A histidine on one helix of the target, a transglycosylase from Bacillales, lies against the CDR3 loop of the starting nanobody, hydrogen-bonded to its backbone. Every structure here is predicted, and every verdict on binding is computed from those models rather than measured.

Target sequence: MKTTCDAGCKKVFTITKFKTKKVKSGIEKTFFRCTHCKYEYVAYYSSAETLKLQKEMRQLHAKMRTGDINNLLKEEALLKAKVKQSMDDARRIAEG

Starting nanobody, the initial lead: QVQLVETGGGLVQAGGSLRLSCVASGGTSSIYIMGWFRQAPGKERDFVAGIRIDDGTTYYQDSVKGRFTISRDNAKNTVYLQMNSLKPEDTAVYYCKAWVRNPFDPFTLDDVWGRGTLVTVSS

Here is the predicted structure of the unmutated complex.
């Protein structure tokens, strides 16, 4: 994936992988860096609750690949909202 | 990075037909499912129809069954929505969606949305 380093050097760089690092007890950040200036871009923060919800999302997506998606669409939307909320909660802890 | 472009929207009389097209480009081998959603003014975006790319299995919201048909042309990376027997309540912005493999977590799917195409069905 190519992107521009908007917050740093303004050069185009390629995102090849995300890294994960503990920032507080029970809280991790997932991030990448500009290959030129090393400016850090945090994609999201996660907690134990985030990891649990992401596992549930993987199971739901596995069902969607092989089953009837009509009955799973509302469940997917609700679970996405829960994942987002858990990441926002983790970010507040990490920053606060 | 998958991108989606919708075409085929417009104004049509009740009882008429329209065919929507959604062309996918970029990383299209990572698309598992494509589908159509619609959003009428003041309402939430609702599922209309979907198709699984690997085996062609189709899914429909009950209100469109028998009137709408989703199909695909994998050589052109295009999904179609044939809309027949259109009613005024079908008036909405129609959005193409792709469920795409996450390159950093292969067990989850990312959402990719098109910009939408307006369908207006007059009485």
């Amino acid at each position: 994936m190519k992107t521009t380093c908007d917050a740093g050097c303004k050069k185009v760089f390629t995102i090849t992988k995300f890294k994960t690092k503990k920032v507080k007890s029970g809280i991790e950040k997932t991030f990448f860096r500009c290959t030129h200036c090393k400016y850090e871009y945090v994609a999201y923060y996660s907690s134990a609750e985030t990891l649990k919800l992401q596992k549930e999302m993987r199971q739901l997506h596995a069902k969607m690949r092989t089953g009837d998606i009509n009955n799973l669409l509302k469940e997917e939307a609700l679970l996405k909202a829960k994942v987002k909320q858990s990441m926002d909660d983790a970010r507040r802890i990490a920053e606060g | 990075q998958v991108q989606l472009v919708e075409t085929g929207g417009g104004l049509v009389q009740a009882g008429g037909s329209l065919r929507l097209s959604c062309v996918a480009s970029g990383g299209t081998s990572s698309i598992y499912i494509m589908g159509w959603f619609r959003q009428a003014p003041g309402k939430e975006r609702d599922f209309v129809a979907g198709i699984r790319i690997d085996d062609g299995t189709t899914y429909y919201q009950d209100s469109v069954k028998g009137r709408f048909t989703i199909s695909r042309d994998n050589a052109k990376n295009t999904v179609y929505l044939q809309m027949n027997s259109l009613k005024p309540e079908d008036t909405a912005v129609y959005y193409c969606k792709a469920w795409v493999r996450n390159p950093f977590d292969p067990f989850t799917l990312d959402d990719v949305w098109g910009r939408g195409t307006l369908v207006t069905v007059s009485s």

Numbering is sequential along each chain, with no antibody scheme, and all substitutions are in the binder.

## Variant 1

What P103I does to predicted binding is strengthen it. Pro103 in CDR3 has no steady contact, whereas isoleucine reaches the target's Met1 and Phe18. Binder Phe104 also gains target Ala43 and Tyr44, and binder Thr108 gains target Met57. The gain plausibly comes from covering more nonpolar surface. This variant becomes the current lead.

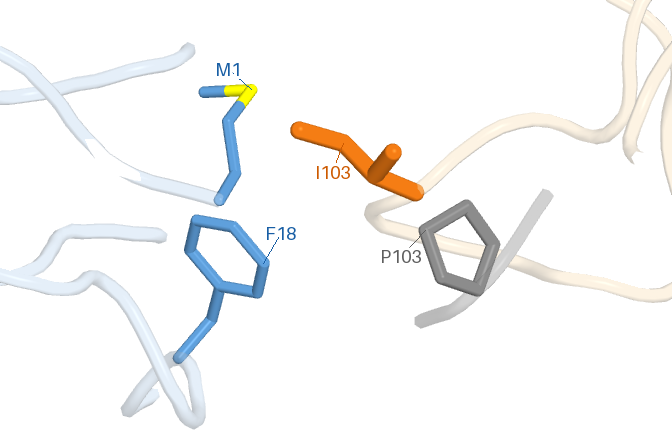
P103I beside target Met1 and Phe18, with the old side chain gray, the new one orange and target residues blue. Throughout, dashed lines are the polar contacts of just the one model drawn; the discussion ignores those that don't recur across predictions.

## Variant 2

Once R52D is in the sequence, expected affinity is far lower. Arg52 in CDR2 hydrogen-bonds to the target backbone at Arg65 and Gly67. Aspartate is shorter and cannot donate to backbone carbonyls, which may be why the complex is no longer reliably modelled. Arg52 stays.

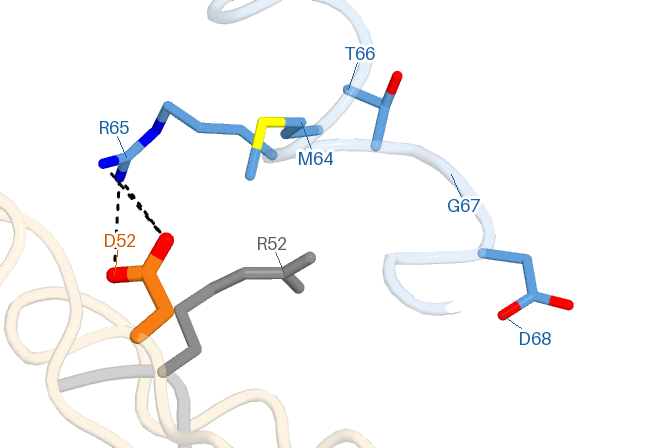
R52D with target Met64 through Asp68.

## Variant 3

Binding-wise, the Y59W+F104L+D105S+F107L variant is predicted to be severely impaired. In the current lead, CDR2's Tyr59 hydrogen-bonds to the target's Gly67 backbone. In CDR3, Phe104 meets target Phe18, Ala43 and Tyr44, Asp105 forms a salt bridge with target Arg58, and Phe107 rests on that arginine. The variant has no dependable placement, and no single substitution can be blamed.

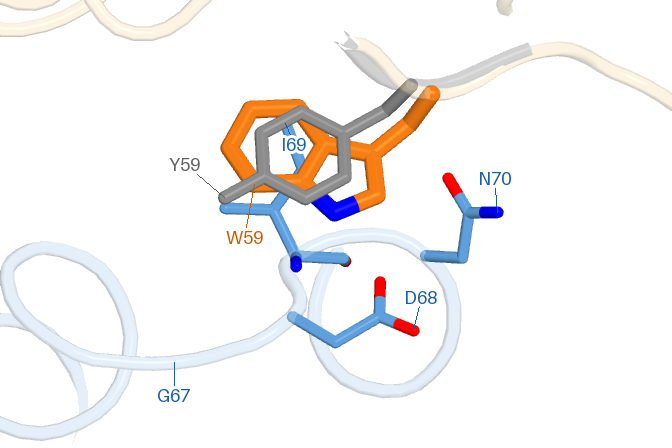
Y59W with target Gly67 through Asn70.

## Variant 4

In our computational screen, L109T is predicted to weaken binding sharply. CDR3's Leu109 lies against target His61 and hydrogen-bonds to it through the backbone. Threonine keeps that backbone but offers less nonpolar surface and branches close to the main chain. Either could explain why docking becomes uncertain, and Leu109 is retained.

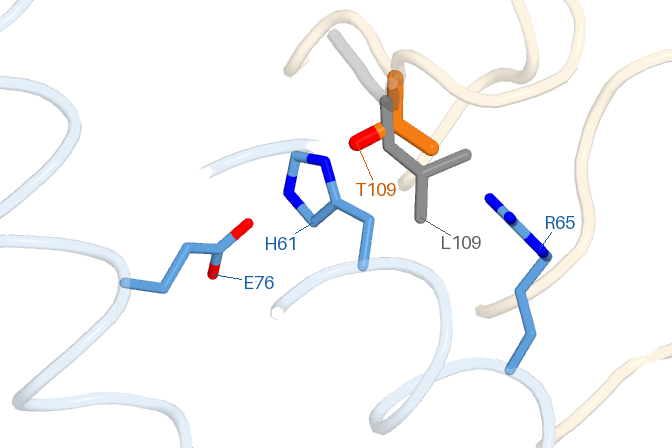
L109T laid onto the earlier pose, with target His61, Arg65 and Glu76.

## Variant 5

I103L+D111R is a large predicted regression from the current lead, with no trustworthy docking. Ile103 covers target Met1 and Phe18, while CDR3's Asp111 sits between a repulsive target Glu76 and a salt bridge to target Lys80. Arginine could suit the glutamate but would face a like charge on the lysine. That is a plausible cost, though the leucine may contribute.

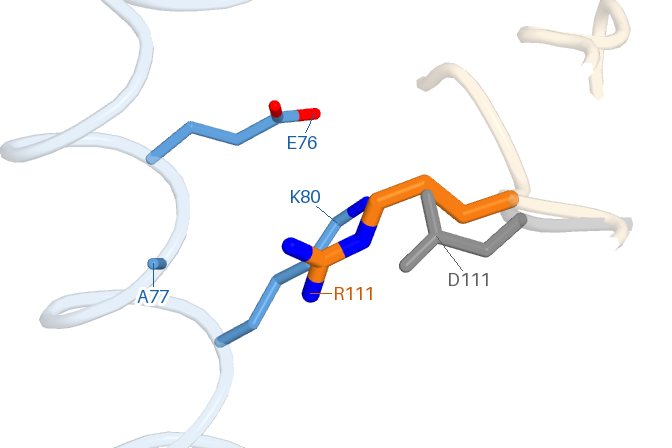
D111R laid onto the earlier pose, with target Glu76, Ala77 and Lys80.

## Variant 6

What Y32F does to modelled binding is weaken it greatly. Tyr32 in CDR1 leans on target Arg65, and removing just its hydroxyl leaves the binder's position unresolved. That ring contact does not explain so large a loss, although a polar role for the hydroxyl is possible. Tyrosine stays.

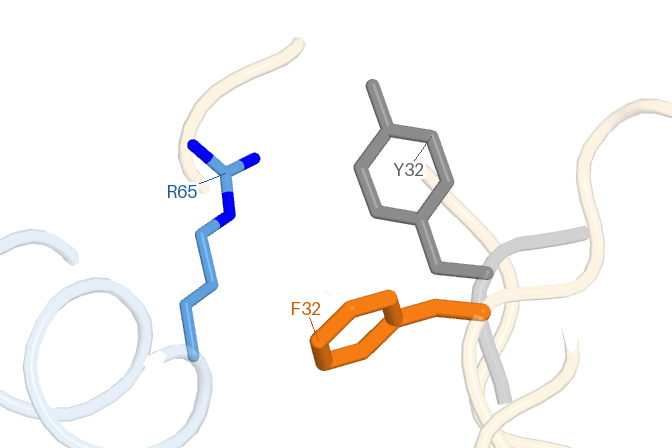
Y32F beside target Arg65.

## Variant 7

With I103T in the sequence, predicted affinity is lower. The smaller, more polar threonine lets go of target Met1 and Phe18, and binder Phe104 loses target Ala43 and Tyr44. Framework Phe47 also leaves target Asn70, while binder Arg52 gains target Thr66. This nearly undoes the contacts isoleucine brought, suggesting that the patch prefers nonpolar bulk. The current lead keeps Ile103.

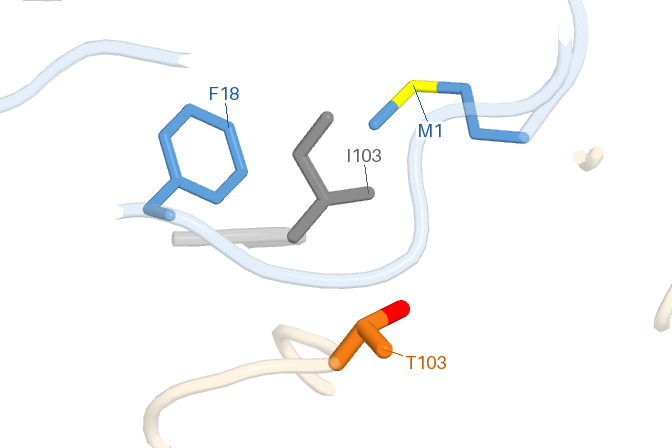
I103T with target Met1 and Phe18.

## Variant 8

For modelled binding, the T108Y+L109I variant is badly impaired, and its placement is unreliable. Thr108 in the current lead sits against target Met57 and Arg58, with Leu109 on target His61. Tyrosine may crowd the helix, or isoleucine may share threonine's awkward branching at 109. Neither is carried forward.

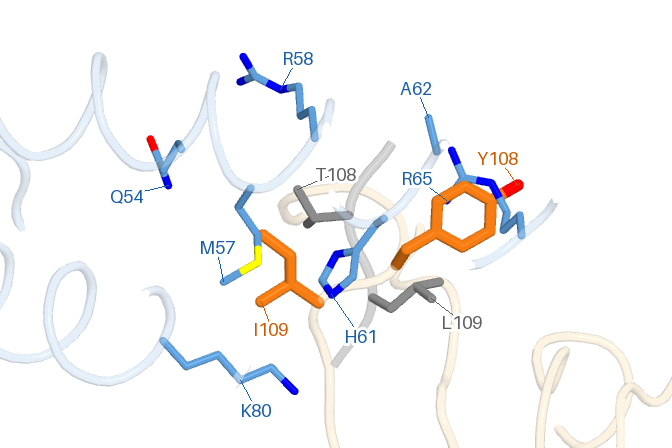
T108Y+L109I laid onto the earlier pose, with nearby target residues including Met57, Arg58 and His61.

## Variant 9

Our computational screen predicts that D54W+Y59L+I103P+D105V strengthens binding. The pose shifts, and Val105 trades the salt bridge with target Arg58 for nonpolar contact with target Tyr44 and Met87. Leu59 keeps target Ile69 but gives up the hydrogen bond to Gly67. The restored Pro103 touches target Met1, and CDR2's Trp54 only grazes target Arg65, where aspartate had no steady partner.

Elsewhere, binder Phe104 gains target Met1 and Ile15, and binder Tyr32 gains target Met64, while binder Arg52 loses its bond to the target's Arg65 backbone. A better hydrophobic fit for CDR3 may outweigh the lost polar contacts, but the credit belongs to the set. All four substitutions enter the current lead.

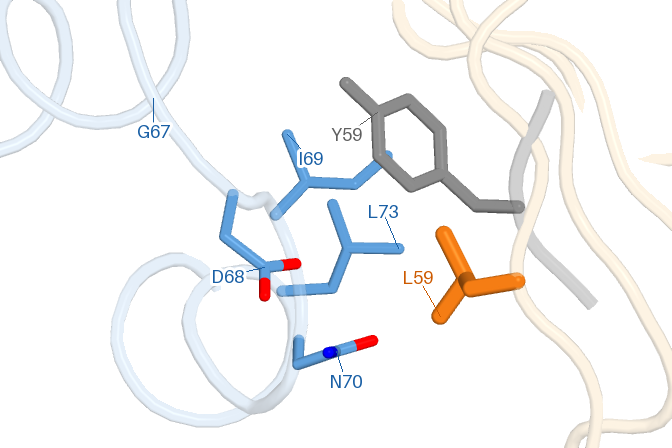
Y59L with target Gly67 through Asn70 and Leu73.

## Variant 10

V105Q+T108Y marks a steep computed regression from the current lead. Val105 sits on target Tyr44 and Met87, and Thr108 now only brushes target His61. A polar amide may be ill suited to valine's greasy site, or the tyrosine may be too large. With no credible docking the two cannot be separated, and both are dropped.

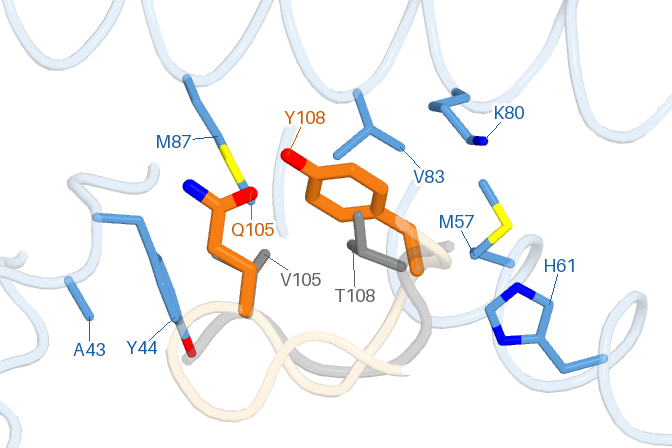
V105Q+T108Y with nearby target residues including Tyr44, His61 and Met87.

## Variant 11

What R52V+F107S+T108H+L109K does to expected binding is weaken it severely, leaving the complex ill defined. Valine cannot make Arg52's hydrogen bonds to the target backbone at Met64 and Gly67, and serine removes the ring resting on target Met57 and Arg58. Histidine replaces the lightly engaged Thr108, while lysine puts a positive charge where Leu109 meets target His61 and Lys80. Any of these could contribute, and none is kept.

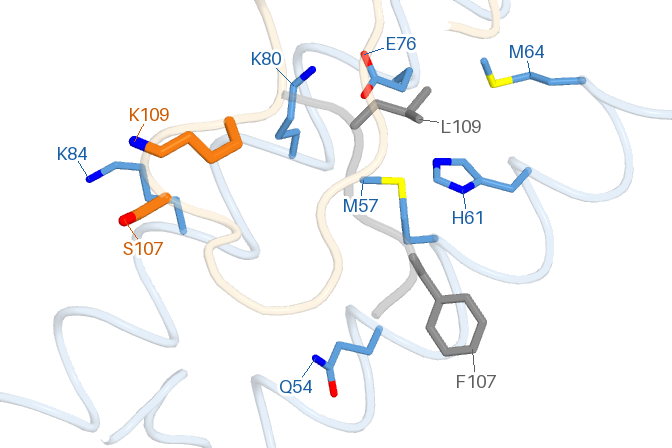
F107S+L109K laid onto the earlier pose, with nearby target residues including Met57, His61 and Lys80.

## Variant 12

Once W99V+F104I+V105Y+P106Q is in place, computed affinity is much lower. In the current lead's CDR3, Trp99 covers target Leu73, and Phe104 sits among target Met1, Ile15, Phe18 and Phe32. Val105 and Pro106 both touch target Tyr44. Losing two rings and a rigid proline while enlarging 105 probably disturbs the loop's fit, though the docking is too uncertain to show how. The current lead stands.

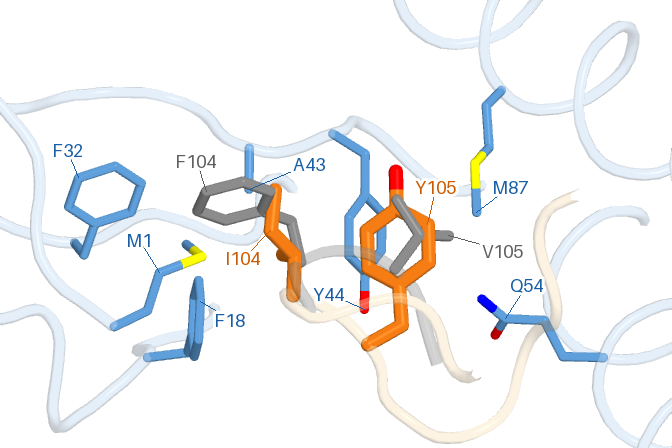
F104I+V105Y with nearby target residues including Phe18, Phe32, Tyr44 and Met87.

## Variant 13

In predicted binding, the R52Y variant is impaired. Tyrosine hydrogen-bonds to the target backbone at His61 and Arg65, whereas arginine bonds at Met64 and Gly67. Binder Asp55 gains a salt bridge with target Arg65, and framework Phe37 and Phe47 gain target Leu73 and Ile69. However, binder Tyr32, Trp99 and Phe107 lose target Met64, Leu73 and Met57, respectively. Arginine's reach and multiple donors seem to seat the binder better, so it stays.

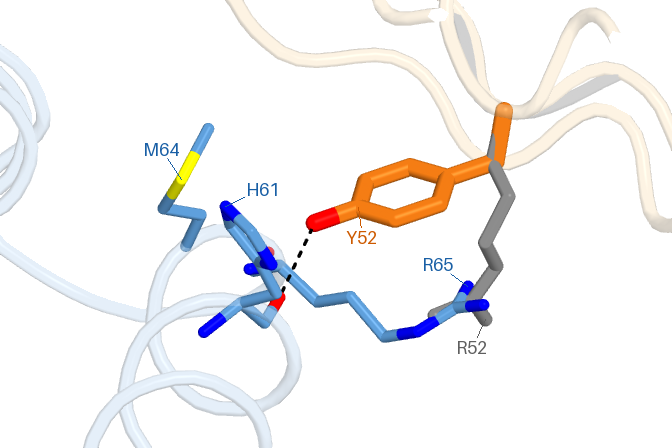
R52Y with target His61, Met64 and Arg65, the old binder laid onto the new pose.

## Variant 14

The computational screen has T57D+L59F+W99R+T108S weakening binding heavily, with no well-defined complex. CDR2's Thr57 has no steady partner and Thr108 very little, but Leu59 and Trp99 cover target Ile69 and Leu73. A charged arginine against that leucine is a reasonable suspect, though it is not tested alone. The set is discarded.

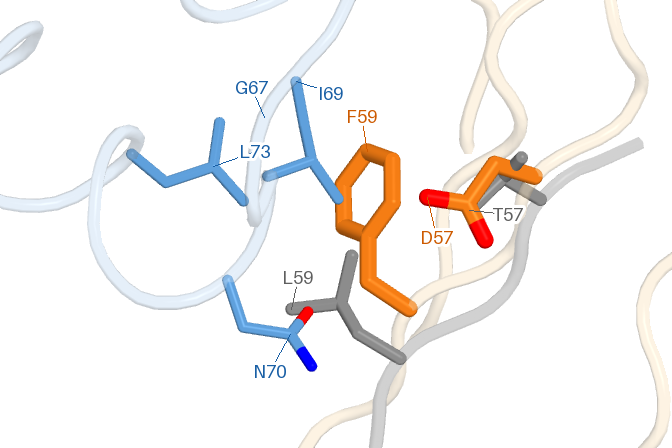
T57D+L59F with target Gly67, Ile69, Asn70 and Leu73.

## Variant 15

F104Y+T108I is a predicted improvement on the current lead. Tyr104 keeps phenylalanine's contacts with target Met1, Ile15, Phe18 and Phe32. Where Thr108 skimmed target His61, isoleucine lies against target Lys80 and Val83, a good match for the lysine's hydrocarbon stem and the nonpolar valine.

Binder Arg52 regains its bond to the target's Arg65 backbone. Binder Phe107 leaves target Met57 and takes over target Tyr44 from Pro106. The contacts change more at 108 than at 104, but neither substitution is isolated. Both join the current lead.

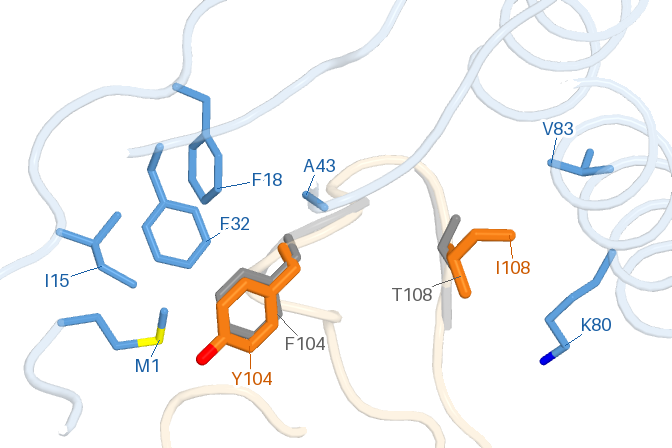
F104Y+T108I with nearby target residues including Phe18, Phe32, Lys80 and Val83.

## Variant 16

What I33L+F107T+I108Y+L109F does to predicted binding is weaken it greatly. Phe107 spans target Tyr44, Gln54, Val83 and Met87, but threonine touches Met57 and Arg58 instead. Tyr108 keeps isoleucine's partners and adds target Met87, Phe109 preserves leucine's contacts, and CDR1's Leu33 settles on target Ile69, which isoleucine only grazed. Binder Asp111 even moves away from target Glu76. The vacated site of the Phe107 ring is the likeliest cost, though the combination cannot prove it, and the current lead is unchanged.

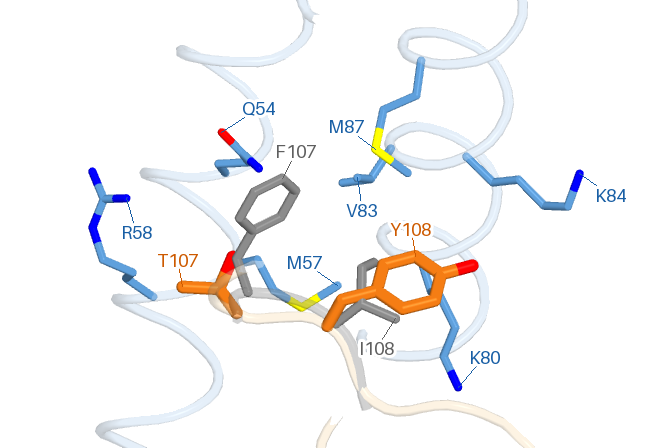
F107T+I108Y with nearby target residues including Gln54, Met57, Val83 and Met87.

## What the predictions favor

The best design overall is variant 15, which carries D54W+Y59L+F104Y+D105V+T108I relative to the start. Its predicted binding is far better than the starting nanobody's, and its interface is modelled with confidence.

Final sequence: QVQLVETGGGLVQAGGSLRLSCVASGGTSSIYIMGWFRQAPGKERDFVAGIRIWDGTTLYQDSVKGRFTISRDNAKNTVYLQMNSLKPEDTAVYYCKAWVRNPYVPFILDDVWGRGTLVTVSS

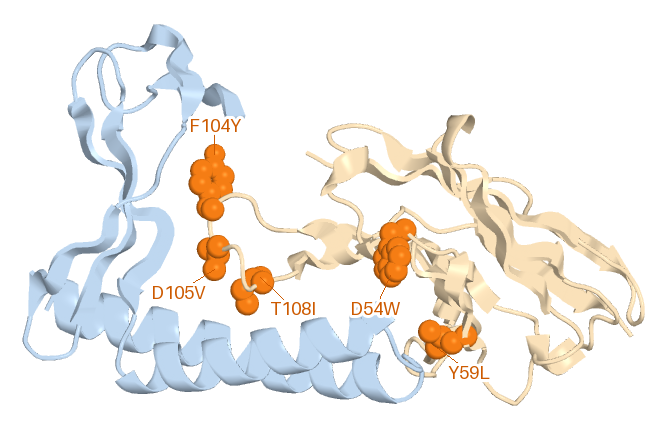
The final complex, with the target pale blue, the binder pale orange and side chains that differ from the start as orange spheres.

The predictions favor a largely hydrophobic CDR3. They place an aromatic ring at binder position 104 among target Met1, Ile15, Phe18 and Phe32, and another at 107 against target Tyr44, Val83 and Met87. Branched nonpolar side chains suit 105, by target Tyr44 and Met87, and 108, by target Lys80 and Val83. Binder Leu59 and Trp99 cover the area around target Leu73, and binder Asp111 pairs with target Lys80. Support for these choices comes from modelled contacts and combined substitutions.

Single substitutions give firmer support to binder Arg52, Tyr32 and Leu109. In the final model, Arg52 hydrogen-bonds to the target backbone at Met64, Arg65 and Gly67, and Tyr32 does so at His61 and Arg65, which may explain the need for its hydroxyl. Leu109 rests on target His61. Position 103 depends on context, since isoleucine helps in the early pose and proline serves in the later one.

The predictions argue against aspartate or tyrosine at 52, phenylalanine at 32, and threonine at 103 or 109. More tentatively, they disfavor tyrosine at 108, a reversed charge at 111, and smaller or nonaromatic replacements for the rings at 99, 104 and 107.